The target is a Fido domain-containing protein from Streptomyces.

Target sequence: MLRRHNYEETVSRAATFLHTALLLRPFTDYNLVIGWACTSQYMHVSGQPLQAKDDDLYELAQEVRAQEADLRTIAQRLESWRTE

Starting binder sequence: MSEAELEAYREENVEIMIEAVRKASGGDEKKVEEMKALIEAMADGMVAMLREDMAEEEEEEEAANN

In silico complex, binder last:
């Protein structure tokens, strides 16, 4: 039997990779590509692969950089991108 | 997942992030080097989380067998 709270913890942990990368200074486009690569790999190896269009990813990054999205919002957005 | 598999995932993630930066910078190796500290920290964090996930999964399997 799989752990039920692992699903919630998995996406929350994945969100920290993006949150950390996007809030580090100085900010560059490289922070986004690094954070997304790590987030995607973590979710993939955890059996919950994500799919996101580039526009959706950039929109999320802009919201985080503008301090309009917090960690909870990132986690919810990632959850909506799960393919399985 | 074995320690060898964890190390392989760590190295794969590091290479993916390095290549993403290299591509985004147009081959600027100075920029790749500048970002390596973040890349390594993210890879370490991923491995730490994967280790915790595996320990919790094994715990659940043992509980289910009881």
């Amino acid at each position: 039997m799989l752990r039920r709270h692992n699903y919630e913890e998995t996406v929350s942990r994945a969100a920290t990779f993006l949150h950390t990368a996007l809030l580090l200074r100085p900010f560059t486009d490289y922070n986004l590509v690094i954070g997304w690569a790590c987030t995607s790999q973590y979710m993939h190896v955890s059996g919950q692969p994500l799919q996101a269009k580039d526009d959706d990813l950039y929109e999320l990054a802009q919201e985080v950089r503008a301090q309009e999205a917090d960690l909870r919002t990132i986690a919810q957005r990632l959850e909506s991108w799960r393919t399985e | 997942m074995s320690e060898a598999e964890l190390e392989a995932y760590r190295e794969e993630n590091v290479e993916i992030m390095i290549e993403a930066v290299r591509k985004a910078s147009g081959g600027d190796e100075k920029k790749v080097e500048e970002m390596k500290a973040l890349i390594e920290a993210m890879a370490d964090g991923m491995v730490a989380m994967l280790r915790e996930d595996m320990a919790e999964e094994e715990e659940e399997e043992e509980a289910a067998n009881n």

Every structure and binding outcome here is a computed prediction about the interface, and none has been checked by experiment.

## Mutant 1: Gly45Val

We begin with Gly45Val, and this mutant is predicted to bind more weakly than the starting binder, our baseline. Gly45, in the binder's second helix, only grazes the target's Phe17. Valine packs against that ring, but binder Met35 loses target Tyr30 and Ile34, and binder Leu38 loses target Leu24. The added bulk may nudge the helix out of place, so glycine stays.

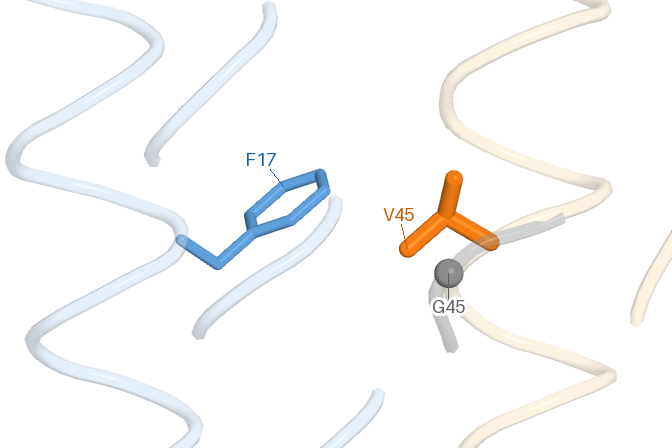
Gly45Val beside target Phe17, with the old side chain in gray, the new one in orange and the target in blue. These views use one predicted model apiece and draw its polar contacts as dashes; the text follows the consensus of the predictions, so the two can differ.

## Mutant 2: Ala4Glu + Ala37Glu

Ala4Glu + Ala37Glu leaves predicted affinity about where it was. These positions lie in the binder's first and second helices, respectively, and neither keeps a contact with the target, as alanine or as glutamate. The new charges presumably face water. The baseline is unchanged.

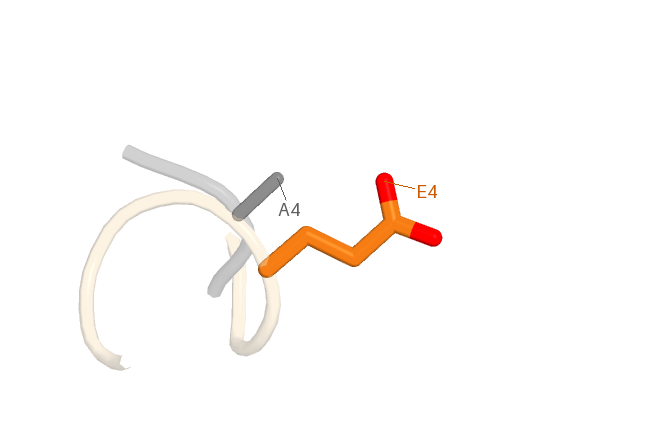
Ala4Glu, with no target residue near enough to be drawn.

## Mutant 3: Met17Ile + Glu56Asp

Met17Ile + Glu56Asp is expected to reduce affinity sharply. In the baseline, Met17 on the first helix rests against target Ile34, while Glu56 on the second sits near the like charge of target Glu9. The mutant cannot be placed reliably on the target, so we have no new contacts to read. Branched isoleucine may lack methionine's reach, and aspartate shortens the side chain while keeping its charge, but we cannot separate their effects. Neither is kept.

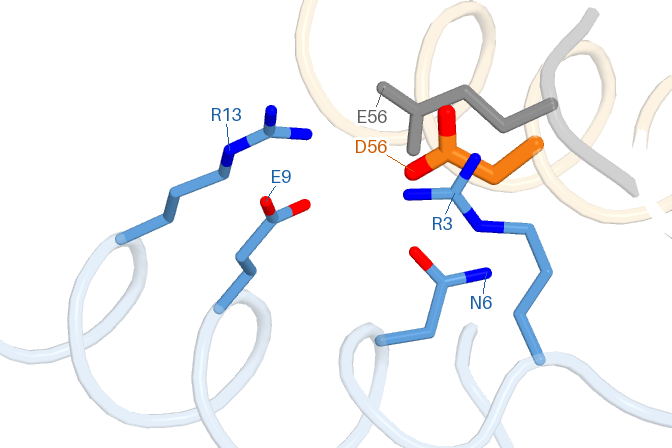
Glu56Asp, overlaid on the baseline pose, with target Arg3, Asn6, Glu9 and Arg13.

## Mutant 4: Asp53Gln

With Asp53Gln, the binder is predicted to hold about as tightly as before. Asp53, on the second helix, forms a salt bridge with target Arg13 and a hydrogen bond to target Tyr42. Neutral glutamine gives up the salt bridge, keeps the hydrogen bond and leans against target His5. The gain may offset the loss, and we continue with aspartate.

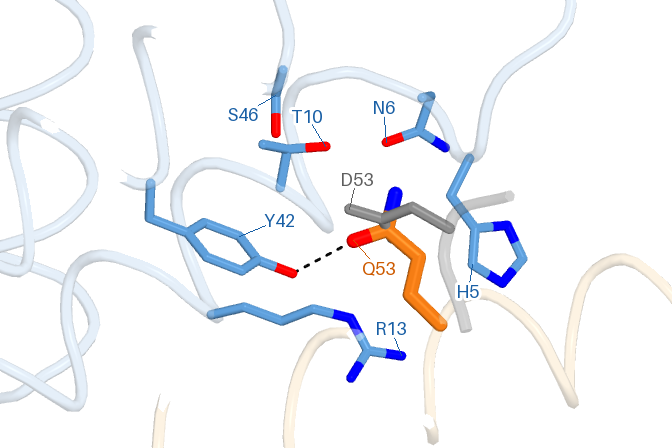
Asp53Gln among target residues including His5, Arg13 and Tyr42.

## Mutant 5: Lys31His

Lys31His makes little difference to expected affinity. This lysine on the second helix lies against target Tyr30, and histidine does the same. Apparently either lysine's long hydrocarbon stem or a small ring can cover that part of the tyrosine. The baseline keeps lysine.

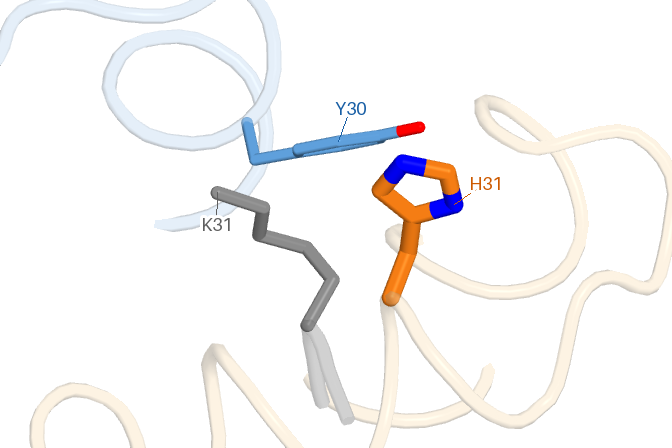
Lys31His next to target Tyr30.

## Mutant 6: Met46Asp

The Met46Asp mutant is predicted to bind far more weakly. Met46 extends from the second helix to target Phe17, Gln41 and Tyr42; with aspartate there, no dependable arrangement of the complex emerges. A short, charged side chain probably cannot fill the space among those aromatic rings, and stripping water from a carboxylate is costly. We retain methionine.

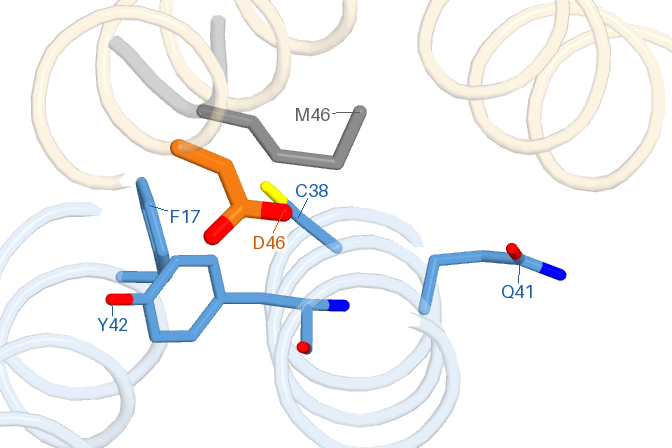
Met46Asp, overlaid on the baseline pose, with target Phe17, Cys38, Gln41 and Tyr42.

## Mutant 7: Ile39Phe + Leu50Tyr

Now take Ile39Phe + Leu50Tyr, which is expected to reduce affinity greatly. Both positions are on the second helix, where Ile39 meets target Ile34 and Leu50 meets target Tyr42 and Val45. How the mutant sits on the target is uncertain. Aromatic rings may be too large for sites that suit aliphatic side chains, although either mutation could account for the loss. Both are dropped.

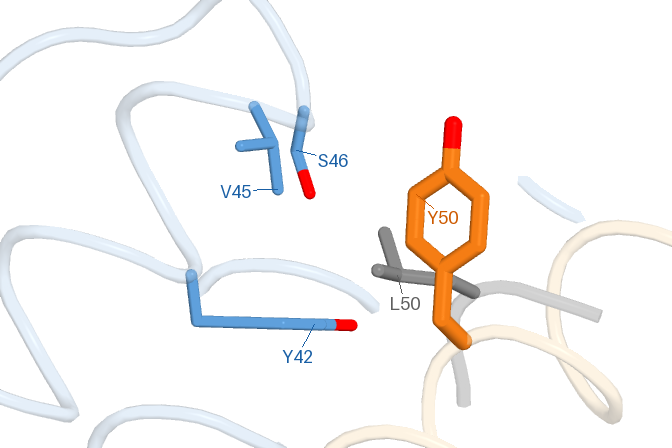
Leu50Tyr with target Tyr42, Val45 and Ser46.

## Mutant 8: Ile39Arg + Met49Leu

For Ile39Arg + Met49Leu, the prediction is much weaker binding. Ile39 touches target Ile34, whereas arginine finds no lasting partner. Farther along the second helix, leucine keeps Met49's contacts with target Arg13, Phe17 and Tyr42. That makes the charge introduced at a hydrophobic site the likelier cause, though the pairing leaves it unproven. We carry neither forward.

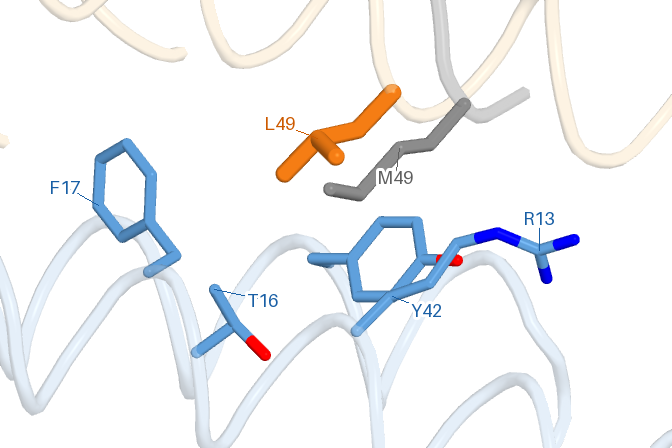
Met49Leu with target Arg13, Thr16, Phe17 and Tyr42.

## Mutant 9: Val21Leu

Val21Leu is expected to leave affinity essentially unchanged. From the first helix, valine contacts target Tyr30 and Ile34. Leucine keeps only Tyr30, while nearby binder Met17 gains a contact with target Cys38. This looks like an even exchange of hydrophobic packing, and valine remains in the baseline.

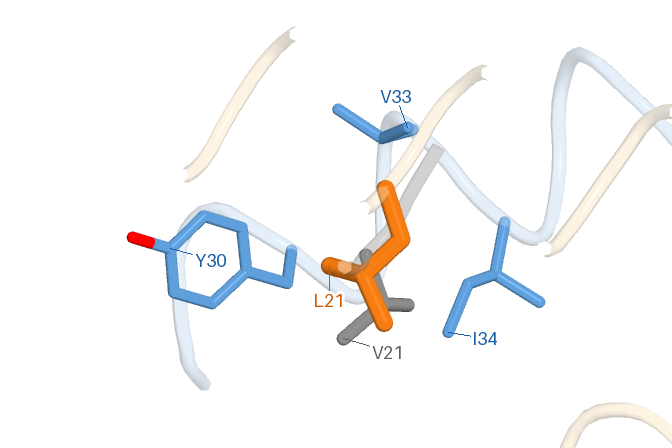
Val21Leu with target Tyr30, Val33 and Ile34.

## Mutant 10: Ser25Met + Gly45Phe

Combining Ser25Met + Gly45Phe gives a mutant predicted to bind much more weakly. In the baseline, Ser25 on the first helix sits against target Tyr30, and Gly45 just brushes target Phe17. With both enlarged, the modelled complex is too uncertain to interpret. Crowding is plausible and would agree with Gly45Val, but we cannot divide the blame. The small residues stay.

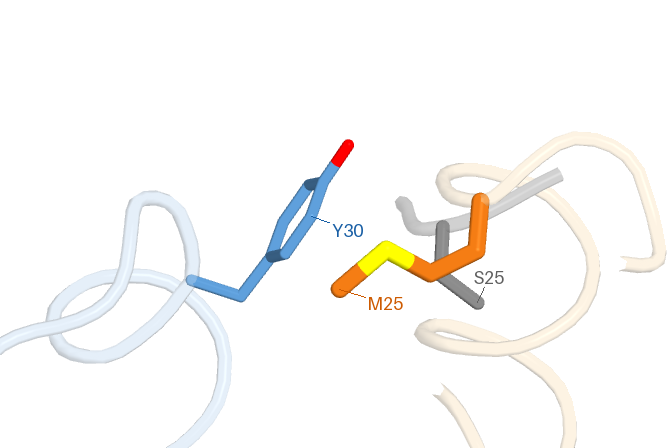
Ser25Met beside target Tyr30.

## Mutant 11: Ala64Met

Ala64Met has no appreciable effect on predicted binding. The position is at the far end of the second helix, where neither alanine nor methionine engages the target consistently. Extra hydrophobic surface seems to offer nothing without a partner, and the baseline stands.

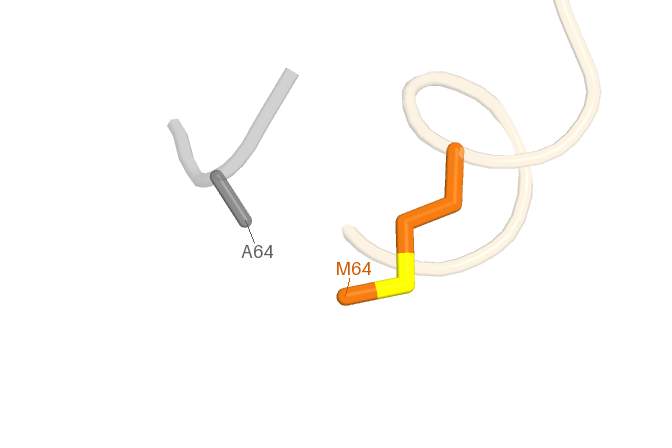
Ala64Met, with the baseline binder overlaid on the new pose and no target residue close enough to draw.

## Mutant 12: Leu38Gln

Leu38Gln is expected to reduce affinity. Leu38, on the second helix, nestles against target Leu24 and Ile34. Glutamine instead contacts target Phe27 and hydrogen bonds to target Thr28, including its backbone, and the binder shifts. Binder Ile16, Met17 and Met35 pick up target Ala37, Cys38 and Phe27, respectively. Meanwhile, binder Met35 and Ile39 let go of target Ile34, and binder Met42 leaves target Cys38. The new hydrogen bonds apparently do not repay the packing lost around Ile34, so we keep leucine.

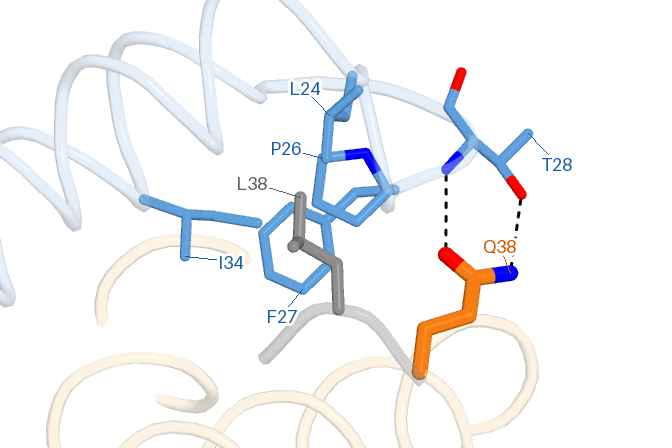
Leu38Gln with target Leu24, Pro26, Phe27, Thr28 and Ile34.

## Mutant 13: Tyr9Val + Glu12Arg

The mutant carrying Tyr9Val + Glu12Arg is predicted to bind far more tightly. Locally, little changes on the first helix: valine contacts target Val45 as tyrosine did, and arginine, like glutamate, only skims target Gln41. The neighbouring binder residue Asn13 does gain a contact with target Cys38. A smaller side chain at position 9 might let the helix settle closer, or the charge reversal might improve the electrostatics. The contacts do not fully explain so large a gain, and neither mutation can take the credit alone. Both enter the new baseline.

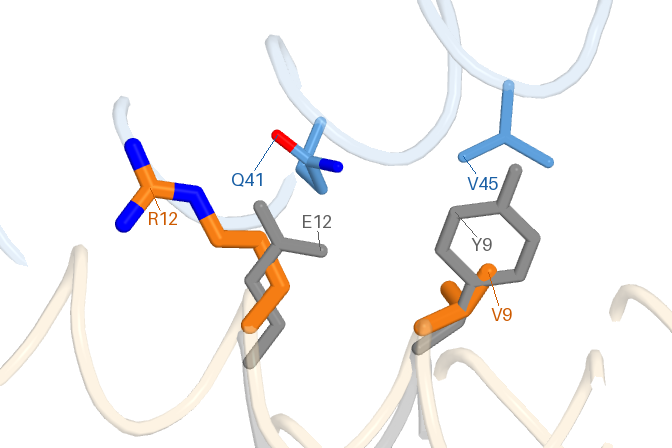
Tyr9Val + Glu12Arg with target Gln41 and Val45.

## Mutant 14: Ser25Leu

Against this new baseline, Ser25Leu is expected to reduce affinity. Leucine preserves serine's packing against target Tyr30 and adds a hydrogen bond to it through the binder's backbone. Farther back along the helix, however, Asn13 loses its newly acquired contact with target Cys38. A bulky residue here may tilt the first helix, which would also fit the mutant containing Ser25Met. Serine is retained.

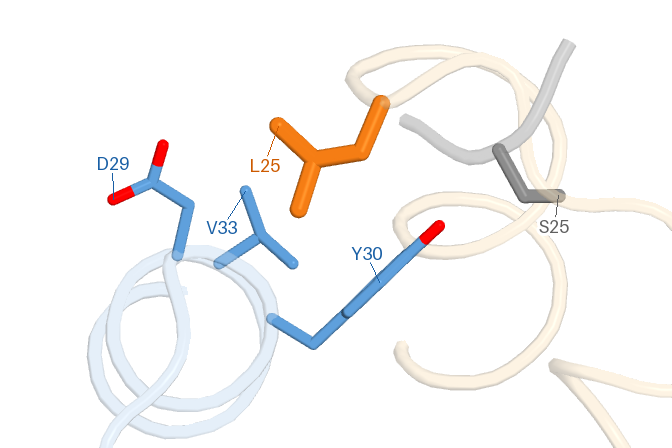
Ser25Leu with target Asp29, Tyr30 and Val33.

## Mutant 15: Met35His

Next comes Met35His, which is expected to enhance affinity. Methionine on the second helix lies against target Tyr30 and Ile34, and histidine has the same partners, so the contacts alone do not explain the improvement. Perhaps a compact, rigid ring fits beside the tyrosine better than a flexible chain. His35 joins Val9 and Arg12 in the baseline.

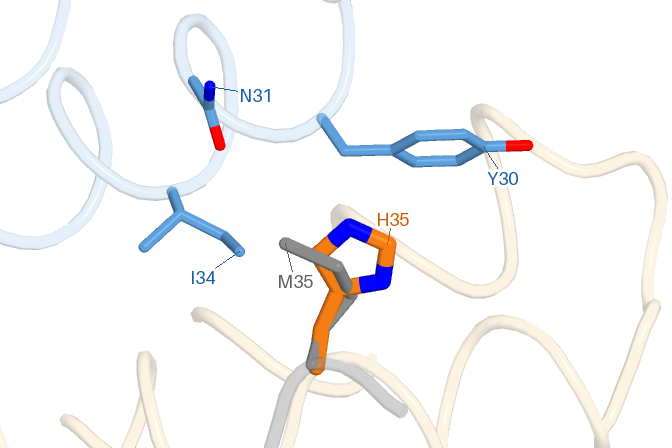
Met35His with target Tyr30, Asn31 and Ile34.

## Mutant 16: Val21Thr + Met49Val

With Val21Thr + Met49Val, the binder is predicted to bind far more weakly. Threonine at position 21 keeps target Tyr30 but loses Ile34, while valine at position 49 still reaches target Arg13, Phe17 and Tyr42. Elsewhere, binder Met46 gains target Phe17 and binder Met42 loses target Ile34. Recall that Val21Leu also gave up Ile34 at little predicted cost, so that loss alone is a poor explanation. Threonine's polarity or valine's shorter reach may matter, and both residues are relatively poor helix formers. We discard the pair.

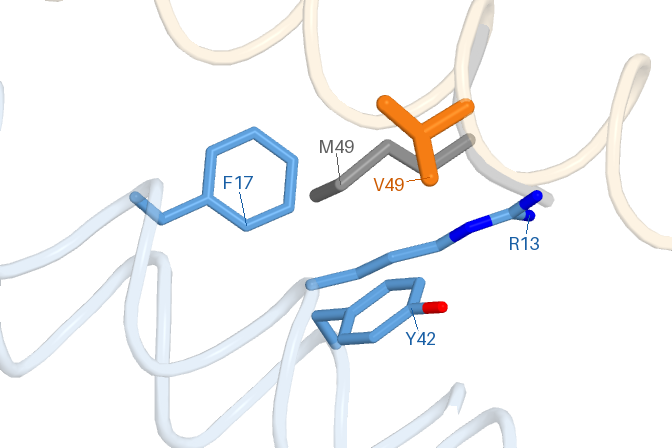
Met49Val with target Arg13, Phe17 and Tyr42.

## Mutant 17: Met17Arg

Met17Arg brings a steep drop in expected affinity. In the current baseline, Met17 lies across target Ile34 and Cys38, and the arginine mutant has no trustworthy placement on the target. Arginine has ample length, but it probably forces a charge into a nonpolar patch with nothing to balance it. Methionine stays.

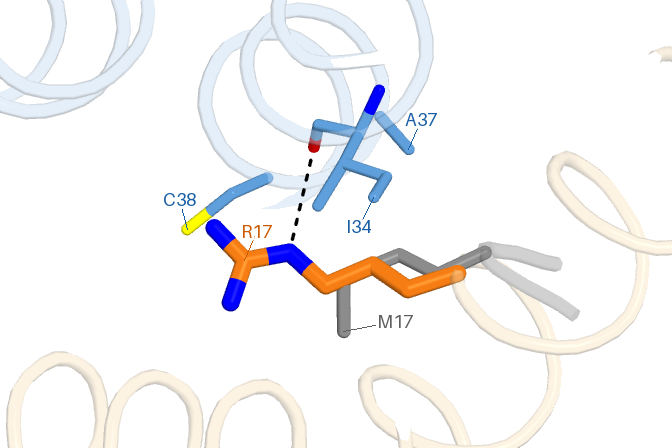
Met17Arg with target Ile34, Ala37 and Cys38.

## Mutant 18: Val21Ile + Ala63Thr

Val21Ile + Ala63Thr yields a mutant predicted to bind much more weakly. Isoleucine keeps valine's contacts with target Tyr30 and Ile34, and position 63, near the end of the second helix, has no regular partner before or after. The losses appear elsewhere: binder Met17, Ala20 and Leu38 part from target Cys38, Val33 and Leu24, respectively. Isoleucine may wedge the surfaces apart, but since leucine was tolerated in the earlier baseline, shape or context would have to matter as well as size. Nor can we exclude an effect of Ala63Thr. Neither mutation is adopted.

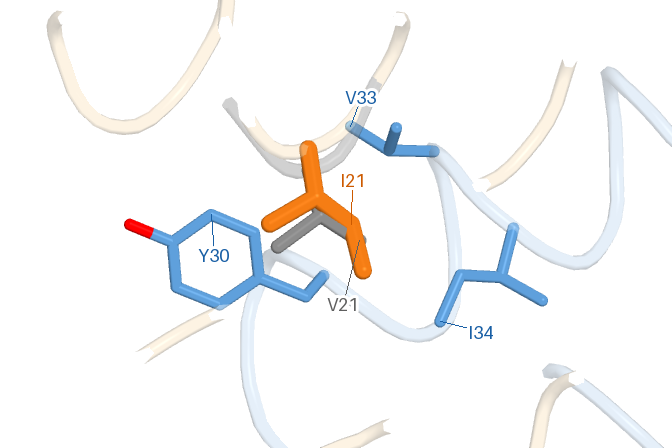
Val21Ile with target Tyr30, Val33 and Ile34.

## What the target asks of a binder

The best design overall carries Tyr9Val + Glu12Arg + Met35His. It is predicted to bind far more tightly than the starting binder, and its interface is modelled with confidence.

Final sequence: MSEAELEAVRERNVEIMIEAVRKASGGDEKKVEEHKALIEAMADGMVAMLREDMAEEEEEEEAANN

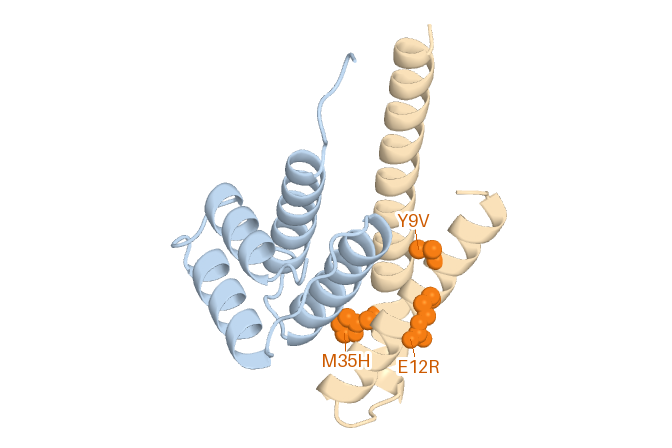
The whole final complex, with the target in pale blue, the binder in pale orange and the side chains from Tyr9Val + Glu12Arg + Met35His as orange spheres.

So what do the predictions favor? They favor a pair of helices presenting a largely hydrophobic face. Around target Tyr30 and Ile34, that face consists of binder Met17, Val21, Ala24, Ser25, Lys31, His35, Leu38 and Ile39. Histidine is preferred to methionine at position 35, and lysine or histidine serves at 31. Binder Met42 spans target Phe17, Ala21, Ile34 and Cys38, while binder Met46, Met49 and Leu50 gather around target Tyr42. Flexible, nonpolar side chains appear well suited to this stretch.

Toward the edge, the favored combination is valine at binder position 9, against target Val45, together with arginine at 12. Binder Asp53 and Glu56 form salt bridges with target Arg13 in the final model, although glutamine at 53, which keeps the hydrogen bond to target Tyr42, does about as well in the starting binder. The mutations at binder positions 4, 37 and 64, which do not engage the target, change little.

The predictions argue against charged or polar replacements at binder positions 17, 38 and 46, and probably 39. They favor keeping Ser25 and Gly45 small. With less certainty, because the mutations come in pairs, they discourage aromatic rings at 39 and 50, isoleucine at 17, threonine or isoleucine at 21, and valine at 49. Above all, they favor preserving the fit of the whole face, since a new local contact can cost more packing elsewhere than it is worth.